# Side-chain changes in an antibody Fv directed at a DinB family protein

The starting design was an antibody Fv modelled against a DinB family protein from Chitinophaga. Its light chain lay across a charged helical surface, while its heavy chain met a loop and the neighbouring helical residues. All structures and binding effects described here were computed, and none was measured experimentally.

Target sequence: MLNKILPALFDIAIDALKEEIKLYETEAAIWKVAPGIANSGGNLCLHLCGNIRHFVGAVLGDTGYQRDRPYEFAAKDLPRSVLLEAIEDTRKTIATVIPTLSDELLVADFKDNPMNQPMTYGTFVTHLYGHFRYHTGQINYHRRLIK

Starting design: VH: DVQLQESGPSLVKPSQTLSLTCSVTGDTGGSKVISWIRKFPGNRLEYMGFVKRGNRTNYNPSLKSRISITRDTSKNQYYLDLNSVTTEDTATYYCANYNFDYWGQGTLVTVSA VL: DIVLTQSPATLSVTPGNSVSLSCRASQSVKSQLHWYQQKSHESPRLLIKYASVLESGIPSRFSGSGSGTDFTLSINSVETEDFGMYFCQQVYTADQTFGGGTKLEIK

Backbone model:
Amino acid sequence: MLNKILPALFDIAIDALKEEIKLYETEAAIWKVAPGIANSGGNLCLHLCGNIRHFVGAVLGDTGYQRDRPYEFAAKDLPRSVLLEAIEDTRKTIATVIPTLSDELLVADFKDNPMNQPMTYGTFVTHLYGHFRYHTGQINYHRRLIK
Amino acid sequence: DVQLQESGPSLVKPSQTLSLTCSVTGDTGGSKVISWIRKFPGNRLEYMGFVKRGNRTNYNPSLKSRISITRDTSKNQYYLDLNSVTTEDTATYYCANYNFDYWGQGTLVTVSA
Amino acid sequence: DIVLTQSPATLSVTPGNSVSLSCRASQSVKSQLHWYQQKSHESPRLLIKYASVLESGIPSRFSGSGSGTDFTLSINSVETEDFGMYFCQQVYTADQTFGGGTKLEIK
């Protein structure tokens, strides 16, 4: 069942992230930082896309995505269109992979999980959804407060 | 560059199994996902399905009872088996990578007595 | 299944003129729609990803627009090498589907 619920929830979450990136008044604002804020909205967006494309895509789906996590946080001043494309790549990854995860797999132990604690594949992909919404919330506040 | 090439018989008799191989060479970016697509006479394209790690598959529902897609990662080869073919299965068969930016040349398979 | 309806079925154009090709989905596919060109005896060639993103190596005279259910592929100043079949594909669902195609031919 989770293999049907999560794609639906992620699709809503992807729409929300895409809308946040579109709503920045300028492309420059996407990449600004301020005292006490280490990560721009652009870097958080790249991080979310890289996170999902790595774990759902490469690890669970064999997509071949090669994550560059340092780049997610070091990139600056990319065109907004680059972020929008990355968001759509992320949507495709979710739609291609998560529905193919059987109920049997989702309740199985994910022994090599990155959280270094006992968890199932189902718990792990649900955590990924929560992580996605968490950082989308940070992007919302970044957009509203940083000009 | 990634190269994909379909191979197999060009003629299959009705009720037999159509068996094709997709051979992949070059840097795939690490992807192990290959899709099969066919083009009927009259230019209609039909997505057939794919296989990924653990032999997990997604098949077009209209083919689900007859289709098997498997892989041999040591040979970087992907296999399509379509059982109980009829003349309606006459088509050009393609394999393509995950991003659909690389396609094989296609192989025409004719189903006739 | 999501049905993609392409129109017109055939489009005749004099080189140098501009054209637009339509793809209509039976339900929303958001922006998860790709466009392909296929010339005689060739495999499909990816032109446009996600409705509007030009694939690397594709001439800038090609562009895509639309979202939801209505999508357009535009070719500004058609060249002789552009004649052939054009297909749309939705990748919004795992049961991906293709449109019926538009044949672009010389007038």
């Amino acid at each position: 069942m989770l293999n049907k619920i999560l794609p639906a929830l992620f699709d809503i979450a992807i729409d929300a992230l895409k809308e946040e990136i579109k709503l920045y008044e300028t492309e420059a604002a996407i990449w600004k930082v301020a005292p006490g804020i280490a990560n721009s909205g652009g870097n958080l967006c790249l991080h979310l896309c890289g996170n999902i494309r790595h774990f759902v895509g490469a690890v669970l789906g064999d997509t071949g995505y090669q994550r560059d996590r340092p780049y997610e946080f070091a990139a600056k001043d990319l065109p907004r269109s680059v972020l929008l494309e990355a968001i759509e790549d992320t949507r495709k990854t979710i739609a291609t992979v998560i529905p193919t995860l059987s109920d049997e797999l989702l309740v199985a132990d994910f022994k090599d999980n990155p959280m270094n604690q006992p968890m199932t594949y189902g718990t792990f992909v649900t955590h990924l959804y929560g992580h996605f919404r968490y950082h989308t919330g940070q992007i919302n506040y970044h957009r509203r407060l940083i000009k | 560059d990634v190269q994909l090439q379909e191979s197999g018989p060009s003629l299959v008799k009705p009720s037999q199994t159509l068996s094709l191989t997709c051979s992949v060479t070059g840097d795939t970016g690490g992807s192990k996902v290959i899709s099969w697509i066919r083009k009927f006479p009259g230019n209609r394209l039909e997505y057939m399905g794919f296989v990924k790690r653990g032999n997990r598959t997604n098949y077009n529902p209209s083919l689900k009872s007859r289709i098997s897609i498997t892989r041999d990662t040591s040979k970087n080869q992907y296999y399509l088996d379509l059982n109980s073919v009829t003349t309606e299965d006459t088509a050009t068969y393609y394999c393509a990578n995950y991003n659909f930016d690389y396609w094989g040349q296609g192989t025409l398979v004719t189903v006739s007595a | 299944d999501i049905v993609l309806t392409q129109s017109p079925a055939t489009l005749s154009v004099t080189p140098g003129n501009s054209v637009s090709l339509s793809c209509r989905a039976s339900q929303s596919v958001k922006s998860q729609l790709h466009w392909y060109q296929q010339k005689s005896h060739e495999s499909p060639r990816l032109l446009i990803k996600y409705a509007s993103v030009l694939e690397s190596g594709i001439p800038s005279r090609f562009s895509g627009s639309g979202s939801g259910t209505d999508f357009t592929l535009s070719i500004n100043s058609v060249e002789t090498e552009d004649f052939g079949m054009y297909f749309c594909q939705q990748v919004y669902t795992a049961d991906q589907t293709f449109g019926g195609g538009t044949k672009l031919e010389i007038k």

Residues are numbered sequentially along each chain, not by an antibody scheme. Heavy-chain K32, V33, R53 and R71 surrounded target D62, and heavy-chain Y98 reached from target T63 to T96. Light-chain K30 formed salt bridges with target D11 and D15, as did light-chain K49 with target E85. Each design was made from, and compared with, the best so far, termed the baseline.

## Design 1: heavy-chain R to I at position 56; light-chain S to N at 31 and Y to L at 92

Heavy-chain R56 had hydrogen-bonded to the target L60 backbone, light-chain S31 to target K18, and light-chain Y92 to target D11, while also lying against D11 and R91. The variant was predicted to perform far worse than the baseline. No reliable pose emerged, so the loss of these bonds was only a possible explanation.

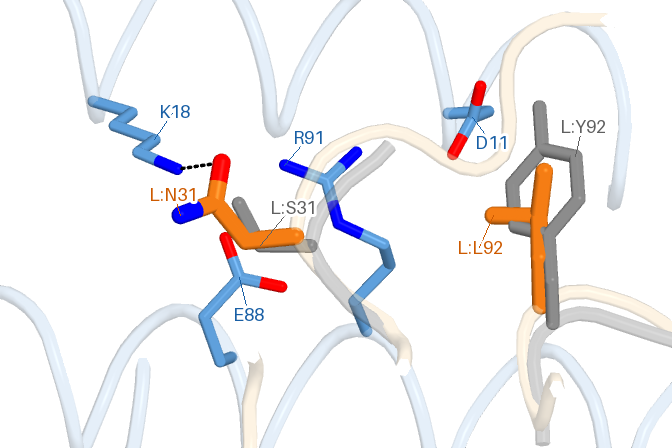
Light-chain Y to L at position 92 and S to N at 31, with old side chains gray, new ones orange, and target D11, K18, E88 and R91 blue. Here and below, any dashes link polar atoms that lie close in one sampled model; the text goes by what most predictions agree on, which may be fewer bonds.

## Design 2: heavy-chain R to L at position 53; light-chain Y to S at 50

Heavy-chain R53 had formed a salt bridge with target D62 and a hydrogen bond to the V59 backbone. Light-chain Y50 had covered target E88, D89 and K92, hydrogen-bonding to D89. In the predictions, this design performed far worse than the baseline. It could not be placed confidently, perhaps because both chains gave up a partner for an aspartate.

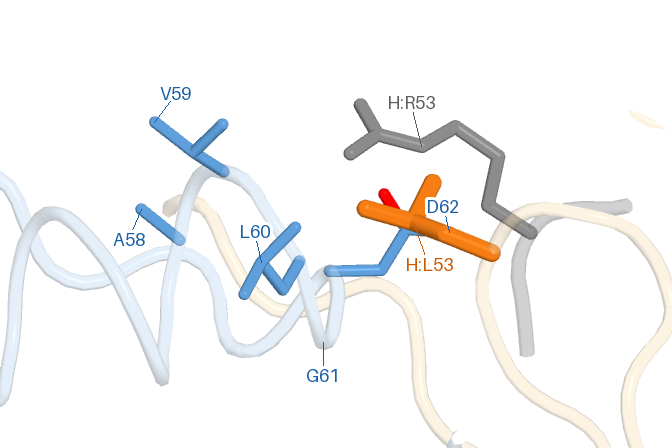
Heavy-chain R to L at position 53, superimposed on the earlier pose beside target A58 through D62.

## Design 3: heavy-chain R to Q at position 56

The arginine had hydrogen-bonded to the target L60 backbone. Glutamine yielded a binder predicted to grip far more firmly, and this became the baseline. Q56 only grazed target T100, L101 and L105, and heavy-chain K52 lost its hydrogen bond to T100, so the contacts did not explain the gain. Removing a charge from a strongly basic antibody loop may have helped.

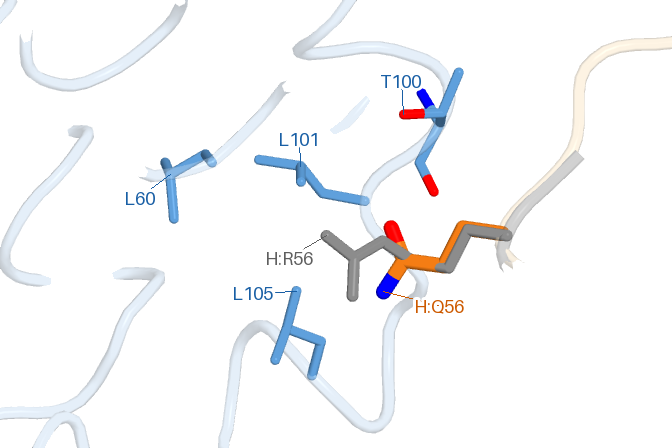
Heavy-chain R to Q at position 56, with target L60, T100, L101 and L105.

## Design 4: heavy-chain Q to V at position 56; light-chain Y to K at 50

Heavy-chain Q56 had skimmed the target near T100, while light-chain Y50 had rested on target E88, D89 and K92 and hydrogen-bonded to D89. Predicted performance fell far below the baseline, with no dependable pose. Lysine might not replace a flat ring even beside acidic residues, although the valine could also have contributed.

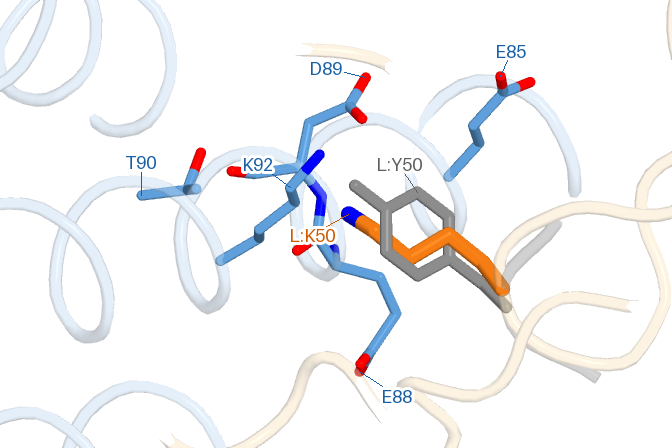
Light-chain Y to K at position 50, superimposed on the earlier pose beside target E85, E88, D89 and K92.

## Design 5: heavy-chain K to A at position 52 and R to G at 53; light-chain Q to M at 32

Heavy-chain K52 and R53 had engaged target V59 through D62, including the salt bridge. Light-chain Q32 had hydrogen-bonded to target E88 and leaned on R91 and K92. The variant performed better in the modelling and became the baseline.

Heavy-chain A52 brushed target G61, and G53 made a backbone-to-backbone hydrogen bond with it. Light-chain M32 lay along target E88, R91 and K92. Target K92 gained packing from heavy-chain Y98 but lost it from light-chain Y50 and V91. Small residues may have let the backbones meet, and methionine may have suited the aliphatic stems of charged side chains, but no change was isolated.

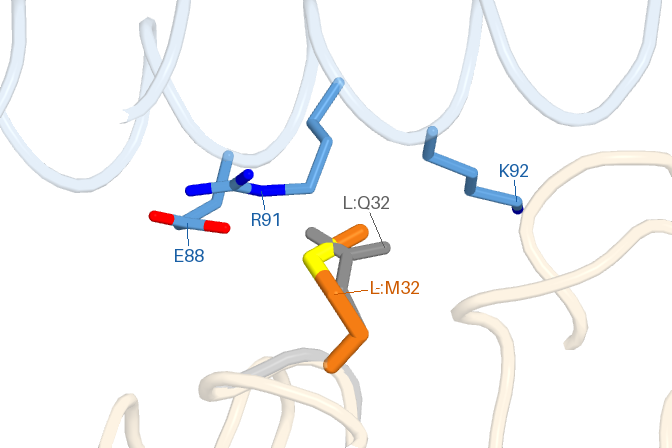
Light-chain Q to M at position 32, with target E88, R91 and K92.

## Design 6: heavy-chain Y to I at position 98; light-chain K to E at 30

Heavy-chain Y98 had contacted target T63, K92 and T96 and hydrogen-bonded to T93. Light-chain K30 had paired with target D11 and D15, close to the like charge of R91. The resulting binder was expected to grip far less firmly than the baseline. No pose was trustworthy, but repulsion between glutamate and the aspartates and loss of the ring were both plausible causes.

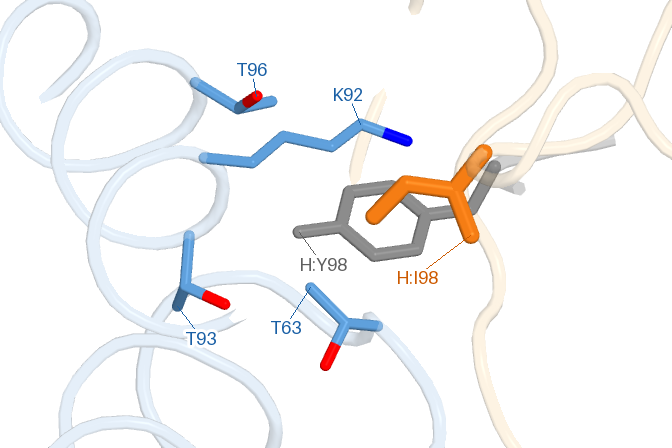
Heavy-chain Y to I at position 98, superimposed on the earlier pose beside target T63, K92, T93 and T96.

## Design 7: light-chain Y to G at position 92

The tyrosine had rested on target D11 and R91 and hydrogen-bonded to D11. The variant was predicted to perform on par with the baseline, which was retained. G92 only grazed target A95, while light-chain K30 gained packing against target D15. The ring appeared dispensable despite its contacts.

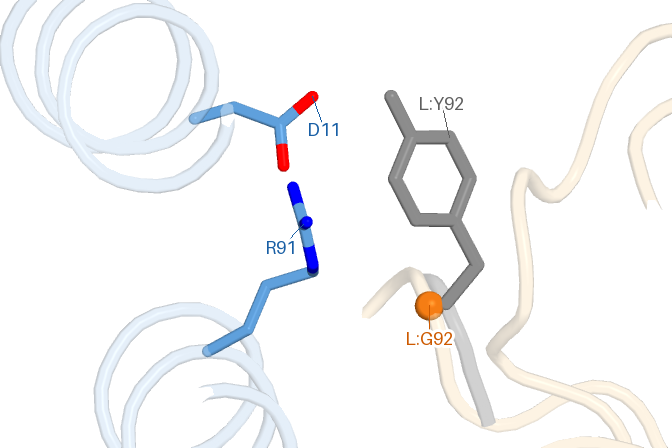
Light-chain Y to G at position 92, with target D11 and R91.

## Design 8: heavy-chain G to R at position 54

The glycine had made marginal contact with target D62. Computed performance was about level with the baseline, and the change was not kept. R54 reached target L105 and Y121, hydrogen-bonding to the latter. The cost of ordering and desolvating a long charged side chain may have offset these additions.

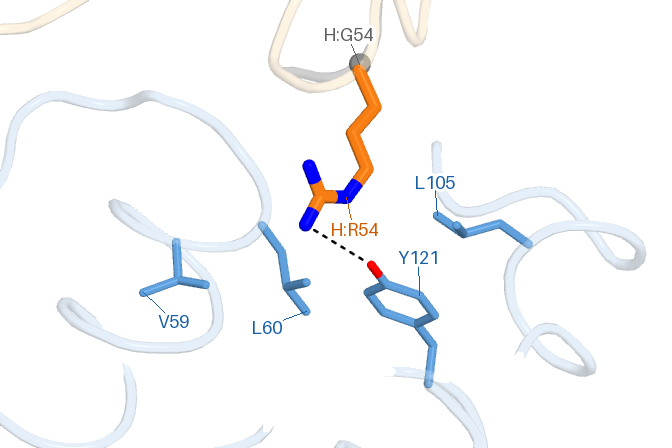
Heavy-chain G to R at position 54, with target V59, L60, L105 and Y121.

## Design 9: heavy-chain G to S at position 29 and Y to H at 98; light-chain A to G at 94

The heavy-chain G29 backbone had hydrogen-bonded to target Q66, heavy-chain Y98 had linked target T63 with K92, T93 and T96, and light-chain A94 had brushed target A95. The modelled grip was far weaker than the baseline's, with no reliable placement. As in design 6, losing Y98 was a likely but unisolated cause.

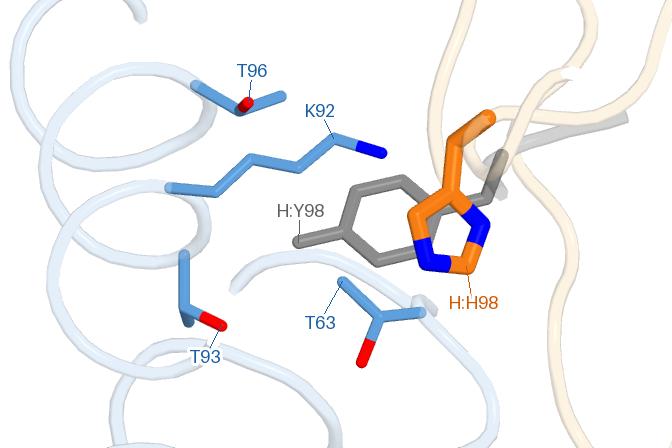
Heavy-chain Y to H at position 98, superimposed on the earlier pose beside target T63, K92, T93 and T96.

## Design 10: heavy-chain K to R at position 32; light-chain M to K at 32 and V to Y at 53

Heavy-chain K32 had held target D62 through packing and a backbone hydrogen bond. Light-chain M32 had lain along target E88, R91 and K92, and light-chain V53 against target E85. The variant was predicted to perform far worse than the baseline, and its pose was uncertain. The new lysine may have been repelled by target R91 and K92, or either enlarged residue may have crowded the interface.

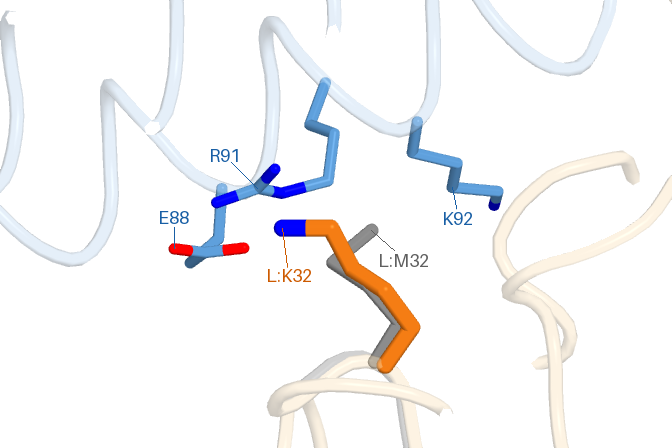
Light-chain M to K at position 32, superimposed on the earlier pose beside target E88, R91 and K92.

## Design 11: heavy-chain G to Q at position 53; light-chain A to Y at 94

Heavy-chain G53 had bonded backbone to backbone with target G61, and light-chain A94 had scarcely reached target A95. This design performed far worse than the baseline in the predictions. Heavy-chain Q53 engaged target D62 instead, light-chain Y94 met target P99, and light-chain S31 lost its bond to target K18. The added bulk may have shifted the Fv.

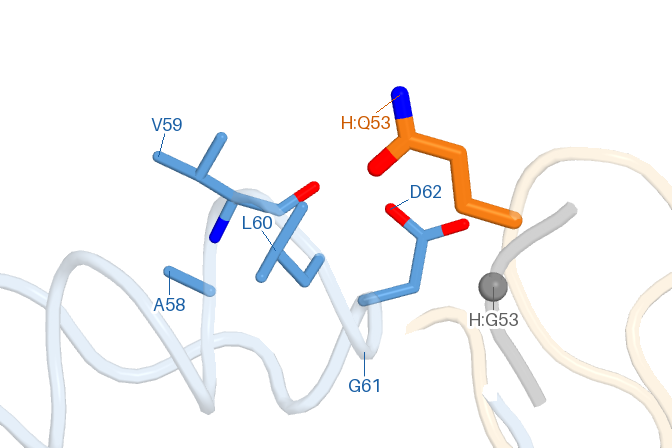
Heavy-chain G to Q at position 53, with target A58 through D62.

## Design 12: light-chain Y to H at position 50

The tyrosine had covered target E88 and D89 and hydrogen-bonded to D89. Histidine yielded a binder expected to grip less firmly than the baseline. H50 kept the packing but not the bond, while light-chain S31 lost its bond to target K18 and light-chain M32 its packing on target E88. The shorter side chain probably could not match the reach of the tyrosine hydroxyl.

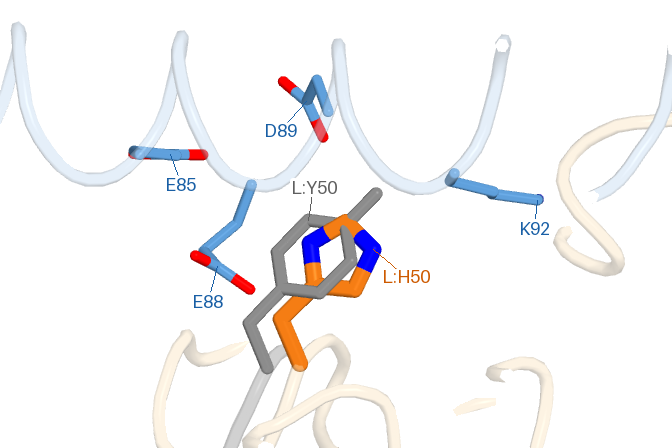
Light-chain Y to H at position 50, with target E85, E88, D89 and K92.

## Design 13: heavy-chain S to I at position 31; light-chain S to N at 31

The heavy-chain serine had hydrogen-bonded to the target T63 backbone, and the light-chain serine to target K18. Predicted performance was far below the baseline. The isoleucine found no stable contact, and the asparagine only skimmed target K18 and E88. Heavy-chain K32 lost its backbone bond to target D62 and heavy-chain Y98 its packing on target K92, although heavy-chain Q56 gained a bond to target T100. Either larger residue could have disturbed a close polar fit.

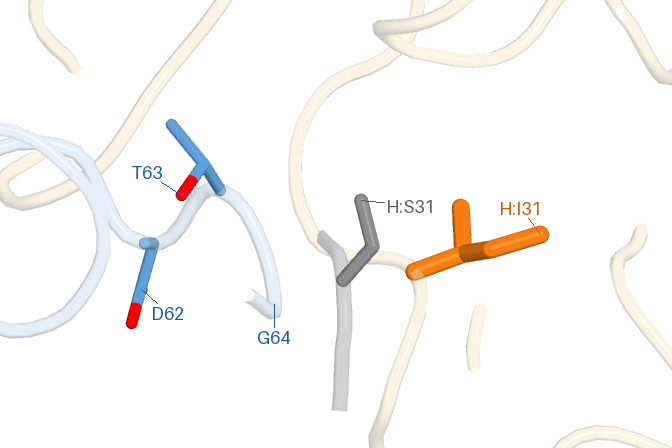
Heavy-chain S to I at position 31, with target D62, T63 and G64.

## Design 14: heavy-chain S to A at position 31

This change removed the hydroxyl that had bonded to the target T63 backbone. In the modelling, the variant performed on par with the baseline and was not adopted. A31 lightly touched target D62, T63 and G64. The bond thus seemed expendable, pointing to isoleucine's bulk or the light-chain change as the problem in design 13.

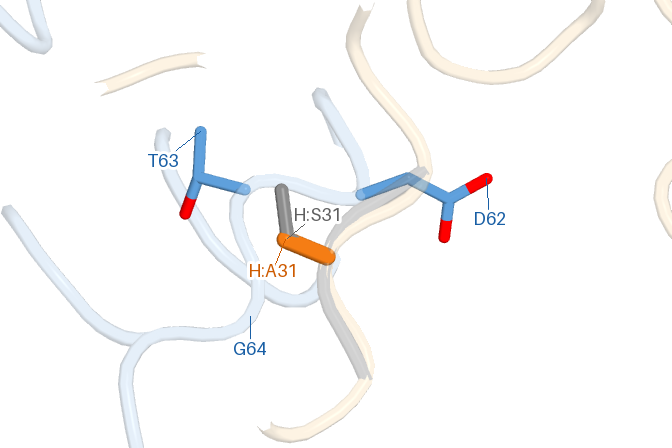
Heavy-chain S to A at position 31, with target D62, T63 and G64.

## Design 15: heavy-chain G to L at position 53; light-chain Y to F at 92

Heavy-chain G53 had hydrogen-bonded to the target G61 backbone, and light-chain Y92 had engaged target D11 and R91. The resulting binder was predicted to hold far less firmly than the baseline. The leucine pressed on target L60 and D62 without the G61 bond, and the phenylalanine kept only packing on target D11. Because removing the ring had been tolerated in design 7, leucine was the likelier cause.

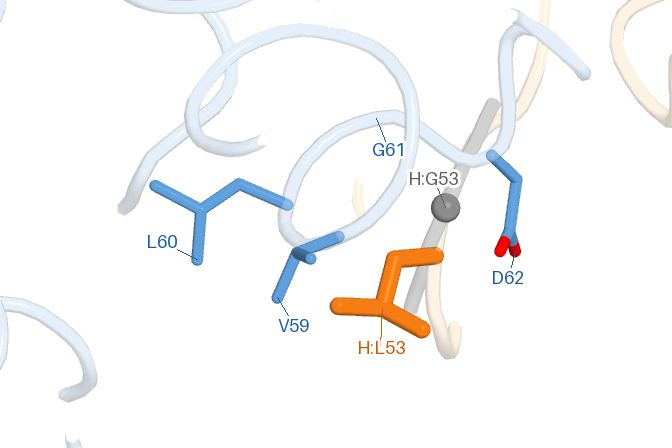
Heavy-chain G to L at position 53, with target V59 through D62.

## Design 16: heavy-chain V to F at position 33; light-chain V to L at 91

Heavy-chain V33 had only grazed target G61 through T63, and light-chain V91 had lacked a persistent contact. The variant was predicted to perform better than the baseline and replaced it. Heavy-chain F33 took over packing on target T96 from Y98, light-chain L91 reached target K92, and heavy-chain S31 gained a bond to the target D62 backbone. The larger hydrophobic residues probably filled spare space, though their contributions were not separated.

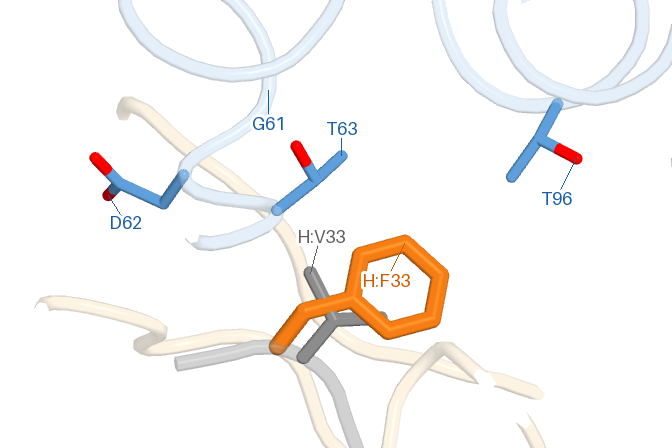
Heavy-chain V to F at position 33, with target G61, D62, T63 and T96.

## The final design and what the predictions favored

Design 16 was the best overall, with predicted binding far better than at the start and a confidently modelled interface. It carried heavy-chain F33, A52, G53 and Q56 and light-chain M32 and L91.

Final design: VH: DVQLQESGPSLVKPSQTLSLTCSVTGDTGGSKFISWIRKFPGNRLEYMGFVAGGNQTNYNPSLKSRISITRDTSKNQYYLDLNSVTTEDTATYYCANYNFDYWGQGTLVTVSA VL: DIVLTQSPATLSVTPGNSVSLSCRASQSVKSMLHWYQQKSHESPRLLIKYASVLESGIPSRFSGSGSGTDFTLSINSVETEDFGMYFCQQLYTADQTFGGGTKLEIK

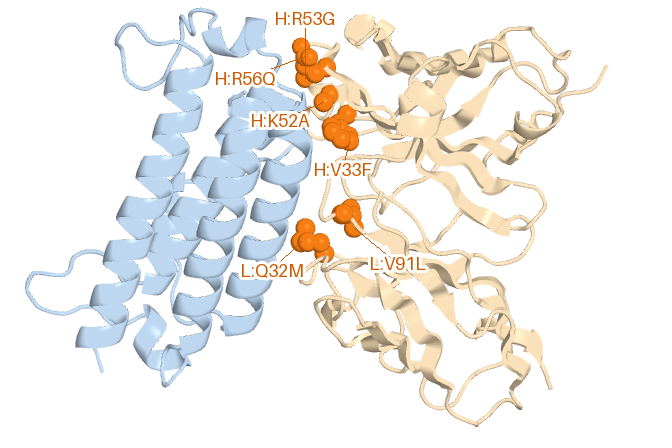
The final complex, with the target pale blue, the binder pale orange, and side chains differing from the start as orange spheres.

Around target G61 through Q66, the predictions favored close backbone hydrogen bonding, with small residues at heavy-chain 31, 52 and 53 and heavy-chain R71 paired with target D62. Glutamine was strongly preferred to arginine at heavy-chain 56. Aromatic heavy-chain F33, F50 and Y98 covered target K92, T96 and T100.

On the charged helical surface, the predictions favored flexible hydrophobic residues at light-chain 32 and 91 against target E88, R91 and K92. Around them sat polar partners: light-chain Y50 for target D89, light-chain S31 for target K18, and light-chain K30 and K49 for target D11, D15 and E85. Light-chain 92 and heavy-chain 54 each tolerated a large change in size.

The predictions argued against replacing light-chain Y50. On the less direct evidence of combined changes, they also disfavored replacing heavy-chain Y98, bulky neutral residues at heavy-chain 53, asparagine at light-chain 31, a negative charge at light-chain 30 and a positive one at light-chain 32.